# Reading a nanobody's interface with a Thermococcus HEPN protein

Our starting design is a 117-residue nanobody that sits against the helices of a HEPN domain-containing protein from Thermococcus. Every structure and outcome here comes from computation, and nothing has been measured.

Target sequence: MEVAKYSLWDMLDSLKGAEDRNDPSSGYLYHLALSRALEVYSKFLGVEIPPASKVCHLFGDKGFRKAYMFGEFPDREFVGLFLNALERSKAENLERVITHIFKRMGGFNINGWRLRTKALDSL

Starting nanobody: QVQLQESGGGLVQAGGSLRLSCKASGILVSKNAMTWYRQAPGKERELVALIDDFGYIGTVDSVKGRFTISRDNVQNTVYLEMNNLKPEDTAVYYCNAFNFDTFVEYWGQGTQVTVSS

Numbering runs sequentially along each chain, with no antibody scheme. In the binder's CDR2, Phe54 and Tyr56 flank target Met11, Asp52 hydrogen-bonds to target Ser7, and Asp53 forms a salt bridge with target Arg36. CDR3 lays Phe98, Phe100 and Phe103 over a patch that includes target Val3, Ala4 and Val40, while framework Leu47 touches target Tyr6 and Trp113.

Each round mutates the template, meaning the best binder so far.

## CDR2 and its surroundings

Problem: Would p.Leu50Tyr, p.Tyr56Arg and p.Phe98Trp strengthen the predicted grip on the target?

Solution: No, they weaken it greatly. In the template, Leu50 rests on target Tyr6 and Ser7, Tyr56 on target Met11, Ser14 and Leu29, and Phe98 on target Val3. The variant cannot be placed reliably. Larger rings may crowd the interface, or arginine may suit a partly oily patch poorly, but we cannot separate these effects.

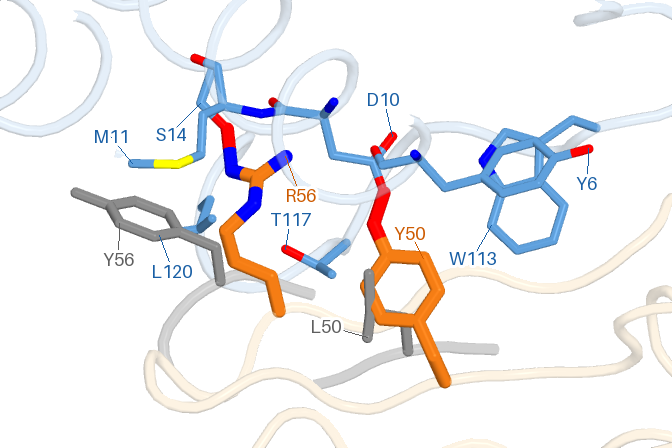
p.Leu50Tyr and p.Tyr56Arg near target Tyr6, Met11 and Trp113, with old side chains gray, new ones orange and target residues blue. Dashes in these pictures mark polar contacts in a single prediction; the text follows the consensus of the predictions, so the two can differ.

Problem: Is predicted binding gained or reduced with p.Gly58Ala and p.Thr59Val?

Solution: Sharply reduced. Gly58 grazes target Asp10 and Trp113, and Thr59 grazes the same tryptophan. Adding a methyl group at one site and replacing a hydroxyl at the other leaves no dependable pose, so even light contacts may mark sensitive positions.

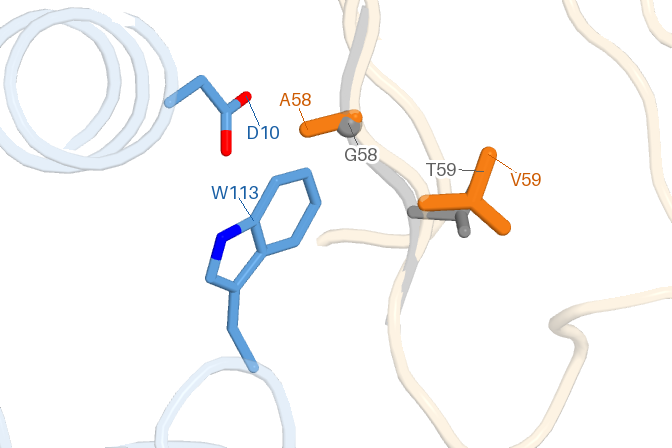
p.Gly58Ala and p.Thr59Val, overlaid on the template's pose, beside target Asp10 and Trp113.

Problem: Is the modelled interaction likely to be reinforced by p.Leu50Met and p.Gly58Asn?

Solution: No, it is likely badly undermined. Methionine is more flexible than the leucine lying against target Tyr6 and Ser7, and asparagine adds a side chain near target Asp10. Either could explain why the variant finds no convincing placement.

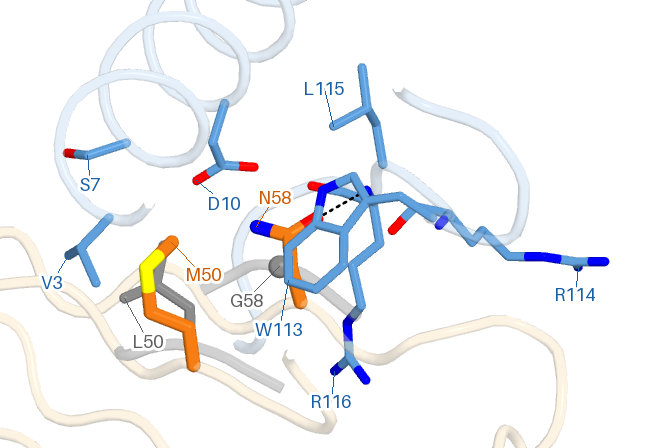
p.Leu50Met and p.Gly58Asn near target Ser7, Asp10 and Trp113.

## Aromatic rings on the helices

Problem: Would p.Phe100Met tighten the computed hold?

Solution: No, it loosens it severely. Phe100 lies among target Ala4, Ser7, Arg36 and Val40, whereas the methionine variant has no trustworthy pose. Both side chains are hydrophobic, which suggests that the ring's flat, rigid shape matters.

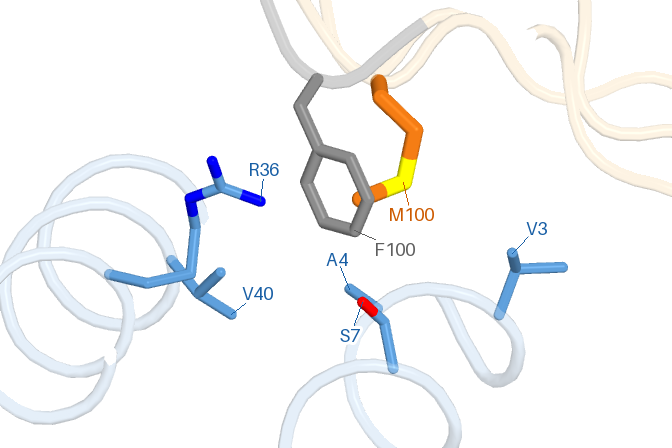
p.Phe100Met among target Ala4, Ser7, Arg36 and Val40.

Problem: Does predicted binding rise or fall with p.Tyr56Val?

Solution: It rises, and this variant becomes the template. Tyrosine reaches target Met11, Ser14 and Leu29, while valine sits against target Asp10. A compact, branched side chain may let CDR2 settle more comfortably, although the contacts alone do not explain the gain.

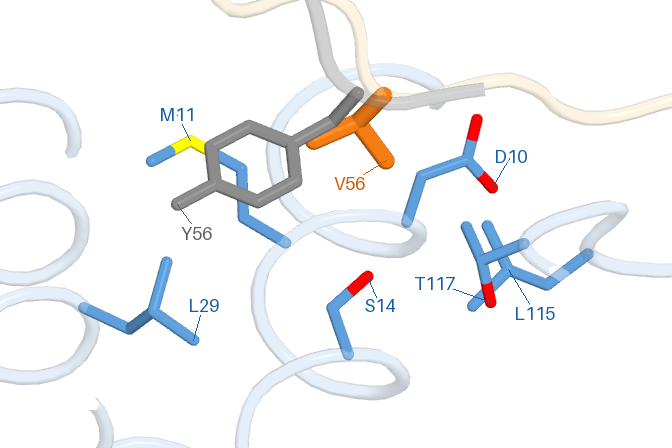
p.Tyr56Val near target Asp10, Met11, Ser14 and Leu29.

## Beside the target's Trp113 loop

Problem: Are p.Leu50Ile and p.Gly58Ile likely to reinforce the predicted interaction?

Solution: No, they likely undermine it heavily. Leu50 now leans on target Trp113, and Gly58 skims target Asp10 and the loop from Trp113 to Leu115. The variant's position is unresolved. Isoleucine may be too bulky for the glycine's place, though the altered branching at 50 could contribute.

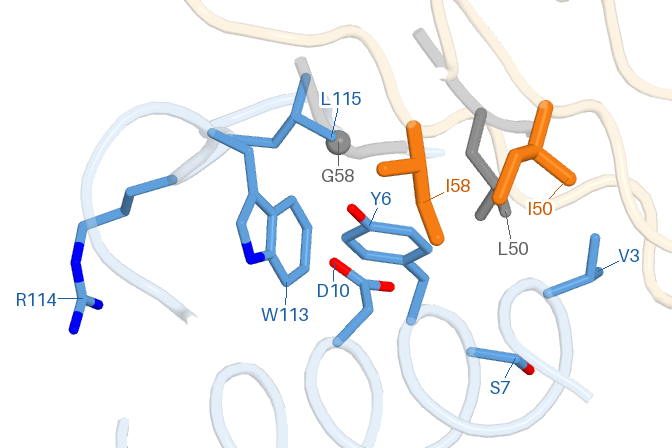
p.Leu50Ile and p.Gly58Ile near target Tyr6, Asp10 and Trp113.

Problem: Would p.Asp52Asn and p.Thr59Asn strengthen the modelled grip?

Solution: Yes, and both enter the template. Asn52 keeps the hydrogen bond to target Ser7 while shedding a charge, which may be easier to bury. Asn59 only brushes target Trp113, losing threonine's backbone hydrogen bond with target Arg114. Binder Asp61 and Lys64 also leave that arginine, breaking a salt bridge, while binder Val60 meets target Gly112. These mixed changes give neither mutation clear credit.

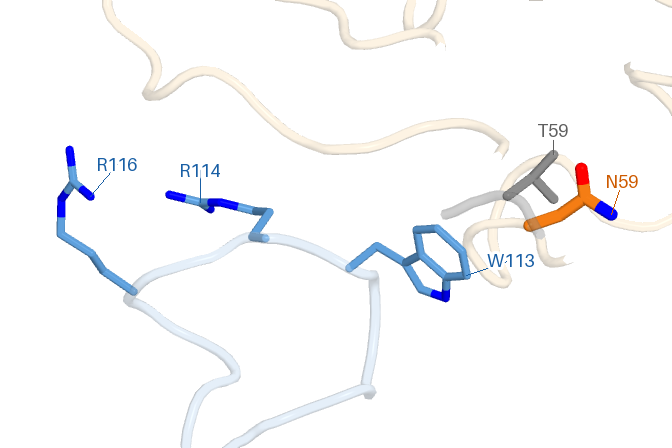
p.Thr59Asn beside target Trp113, Arg114 and Arg116.

## Across CDR2 and CDR3

Problem: Is computed binding gained or reduced with p.Val56Phe, p.Asn59Thr and p.Phe100Leu?

Solution: Greatly reduced. A ring replaces the valine on target Asp10 and Met11, threonine returns beside target Trp113, and the ring against target Arg36 and Val40 disappears. No reliable pose emerges. The methionine result makes position 100 a suspect, without proving the case.

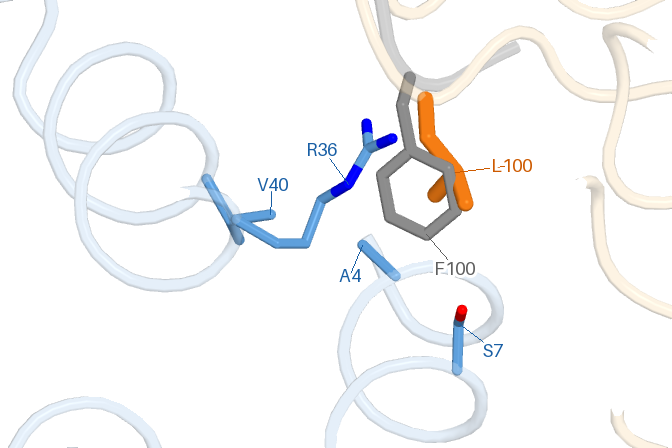
p.Phe100Leu near target Ala4, Ser7, Arg36 and Val40.

Problem: Is the predicted interaction likely to be reinforced by p.Asp53Pro, p.Phe100Tyr and p.Glu105Asp?

Solution: No, it is likely seriously undermined. Proline cannot make Asp53's salt bridge with target Arg36, tyrosine brings a hydroxyl into Phe100's largely nonpolar site, and aspartate shortens a residue that only skims target Val3. With the variant's placement uncertain, the cause remains open.

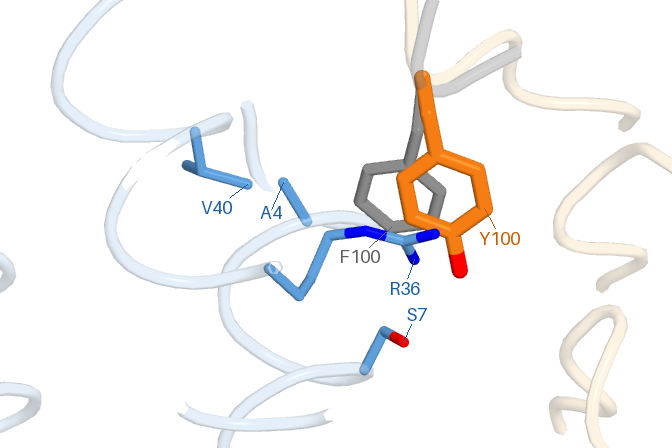
p.Phe100Tyr, overlaid on the template's pose, among target Ala4, Arg36 and Val40.

Problem: Would p.Gly58Val improve the predicted hold?

Solution: No, it weakens it drastically. Gly58's backbone now hydrogen-bonds to target Asp10, and valine alone is enough to leave the pose in doubt. Such a close approach probably leaves little room for a side chain, which would also fit the alanine, asparagine and isoleucine variants.

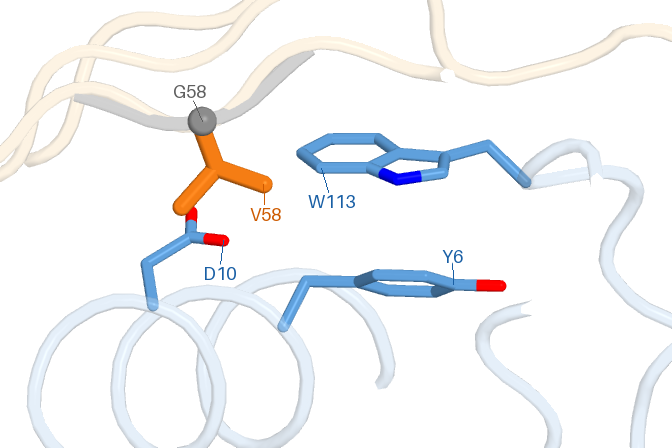
p.Gly58Val, overlaid on the template's pose, near target Tyr6, Asp10 and Trp113.

Problem: Does modelled binding grow or shrink with p.Phe54Leu, p.Ile57Thr and p.Phe98Leu?

Solution: It shrinks a great deal. Phe54 covers target Met11, Leu32 and Arg36, Phe98 covers target Val3 and Ala4, and Ile57 just reaches target Asp10. The variant has no settled position, perhaps because removing both rings sacrifices too much hydrophobic surface.

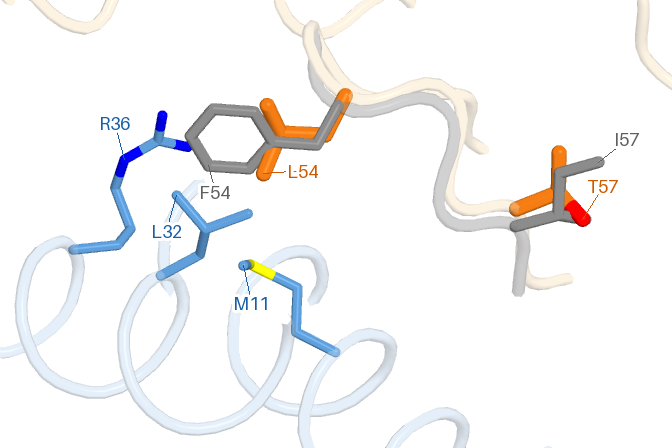
p.Phe54Leu and p.Ile57Thr, shown with target Met11, Leu32 and Arg36.

## Around CDR3

Problem: Is the computed interaction likely to be reinforced by p.Leu28Thr, p.Asp101Ala and p.Phe103Trp?

Solution: Yes, likely reinforced, and all three join the template. Trp103 keeps phenylalanine's contacts with target Met1, Val40 and Lys43, and its broader ring also reaches target Ala4. Where Asp101 grazes target Lys43, Ala101 makes a backbone hydrogen bond to it. Position 28, in CDR1, has no lasting target contact in either form. Both CDR3 changes plausibly help, but neither is isolated.

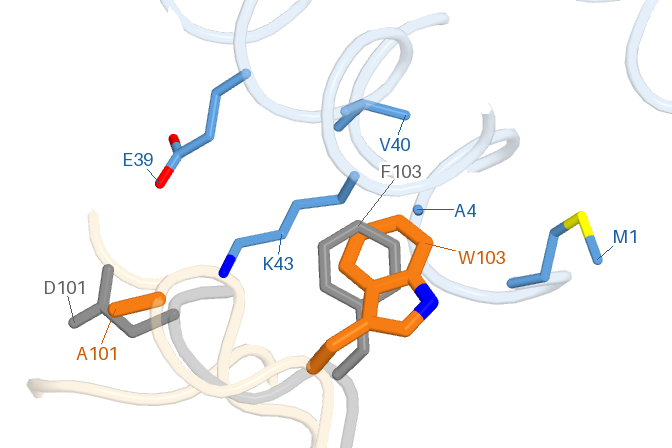
p.Asp101Ala and p.Phe103Trp near target Met1, Ala4, Val40 and Lys43.

Problem: Would p.Asn96Leu and p.Phe98Leu strengthen the predicted grip?

Solution: No, they weaken it. Position 96 still skims target Val3, and Leu98 still meets target Val3 and Ala4. Elsewhere, Thr35 and Tyr37 gain packing against the target, but Leu47 leaves target Glu2, Leu50 leaves target Val3, and Ala101 loses its bond to target Lys43. The mutations may shift how the binder sits.

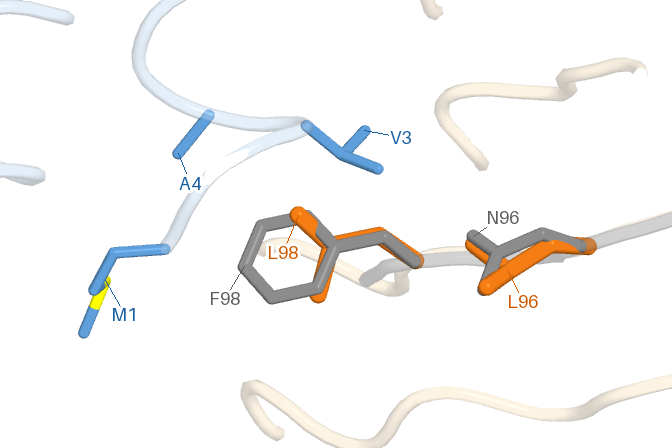
p.Asn96Leu and p.Phe98Leu beside target Met1, Val3 and Ala4.

Problem: Is predicted binding gained or reduced with p.Phe100Trp?

Solution: Steeply reduced. Tryptophan retains the contacts with target Ala4, Arg36 and Val40 and adds target Ser7. However, framework Tyr37 loses its hydrogen bond to target Glu2, and Leu47 parts from that residue too. The larger ring may prop the interface open.

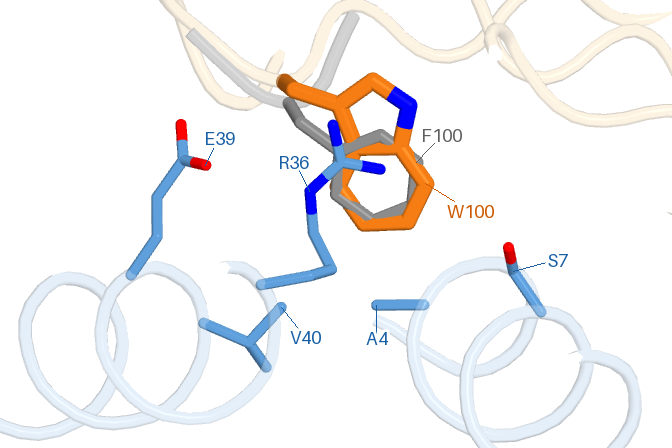
p.Phe100Trp among target Ala4, Ser7, Arg36 and Val40.

Problem: Are p.Val56Phe and p.Ala101Asp likely to reinforce the modelled interaction?

Solution: No, they likely undermine it. Phe56 gives up target Asp10 for target Met11, Ser14 and Leu29, as tyrosine had them. Asp101 keeps the backbone bond to target Lys43 but brings its negative charge near target Glu39. Binder Asp61 regains its salt bridge with target Arg114, while Leu47 leaves target Glu2. Both bulk and repulsion could contribute.

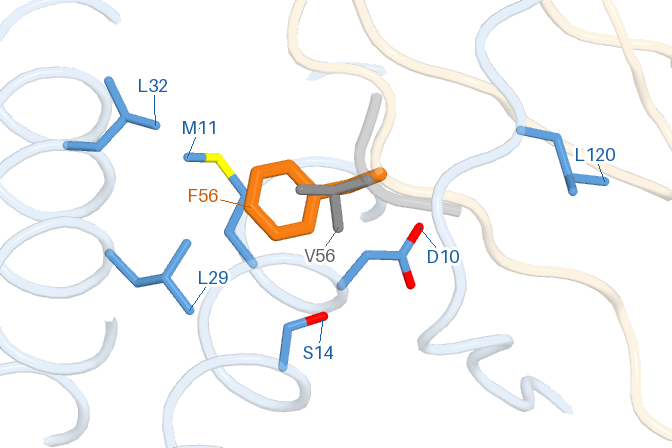
p.Val56Phe near target Asp10, Met11, Ser14 and Leu29.

## The hydrophobic centre and its edges

Problem: Would p.Phe54Trp tighten the computed grip?

Solution: No, it loosens it greatly. Tryptophan keeps target Met11 and Arg36 but trades Leu32 for Ser7, Leu8 and Val40. Although the Asp61 salt bridge returns, binder Tyr37 and Leu47 lose target Glu2, and binder Leu50 loses target Ser7. An oversized ring appears to disturb the wider fit.

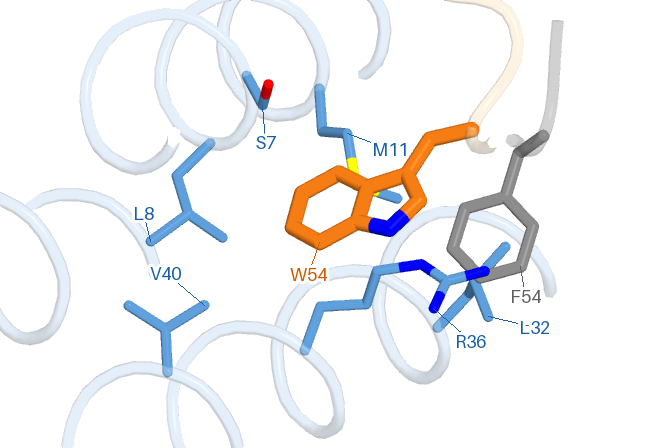
p.Phe54Trp among target Leu8, Met11, Leu32 and Arg36.

Problem: Does predicted binding rise or fall with p.Gly55Asn and p.Phe100Leu?

Solution: It falls a long way. Neither residue at 55 holds on to the target. Leu100 still touches target Ala4 and Arg36 but no longer reaches Val40, suggesting that it underfills the site.

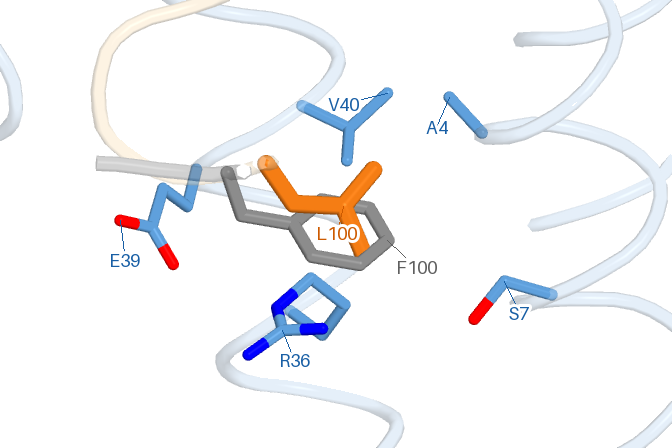
p.Phe100Leu beside target Ala4, Arg36 and Val40.

Problem: Is the predicted interaction likely to be reinforced by p.Phe100Leu alone?

Solution: No, it is likely severely undermined. Without the ring spanning target Ala4, Arg36 and Val40, the binder cannot be positioned reliably. Leucine is therefore sufficient for a large loss. Taken with methionine and tryptophan, this points to a site that needs phenylalanine's size and shape.

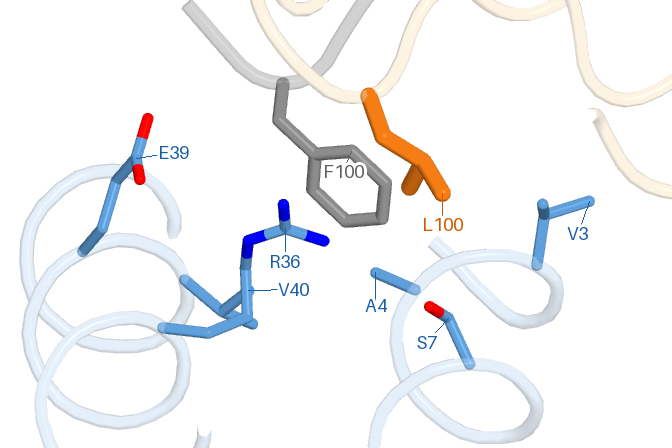
p.Phe100Leu near target Val3, Ala4, Arg36 and Val40.

Problem: Would p.Ala33Met strengthen the modelled hold?

Solution: No, it weakens it. In CDR1, alanine only brushes target Val3, whereas methionine presses against target Val3 and Ser7. Binder Phe98 gains target Met1, but Tyr37 loses target Glu2 and Val3, and Leu47 loses target Glu2. The longer side chain seems to gain local contact at the framework's expense.

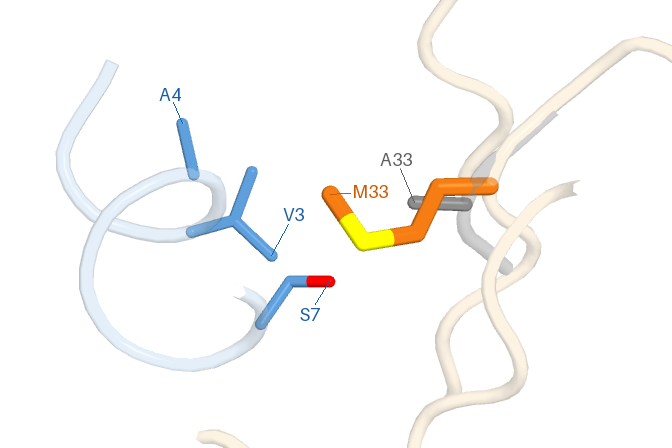
p.Ala33Met beside target Val3, Ala4 and Ser7.

## What the target wants

The best design carries p.Leu28Thr, p.Asp52Asn, p.Tyr56Val, p.Thr59Asn, p.Asp101Ala and p.Phe103Trp. It has a confidently modelled interface and is predicted to bind far better than the start.

Final nanobody: QVQLQESGGGLVQAGGSLRLSCKASGITVSKNAMTWYRQAPGKERELVALINDFGVIGNVDSVKGRFTISRDNVQNTVYLEMNNLKPEDTAVYYCNAFNFATWVEYWGQGTQVTVSS

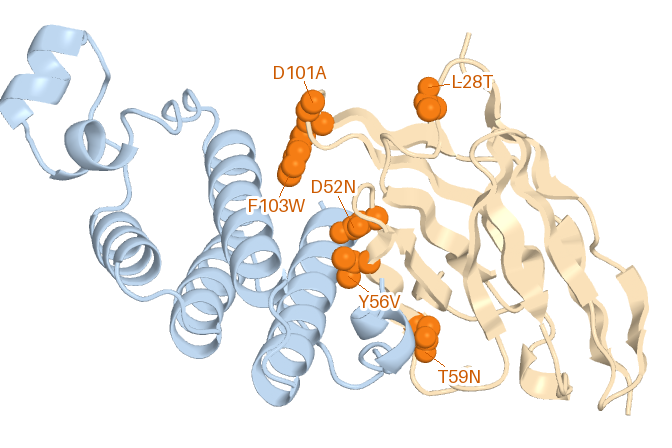
The final complex, with the target pale blue, the binder pale orange and side chains that differ from the start as orange spheres.

The predictions favor a closely fitted aromatic core: binder Phe54 on target Met11, Leu32 and Arg36, and binder Phe100 on target Ala4, Arg36 and Val40. Binder Phe98 and Trp103 extend that surface toward the target's N-terminus, though their individual contributions are untested.

Around this core, they favor compact valine at binder position 56, glycine at 58 and alanine at 33. The best model also keeps Asn52 bonded to target Ser7, Asp53 paired with target Arg36, and an uncharged residue at 101. Its Asn59 and Asp61 make backbone hydrogen bonds with target Arg114 and Gly112, while binder Leu47 and Leu50 cover target Trp113.

The predictions disfavor enlarging the rings at 54 and 100, replacing Phe100 with an aliphatic side chain, crowding 58 and, less certainly, placing an acid near target Glu39. Above all, they caution against bulk that adds local contacts while pulling framework Tyr37 and Leu47 away from target Glu2.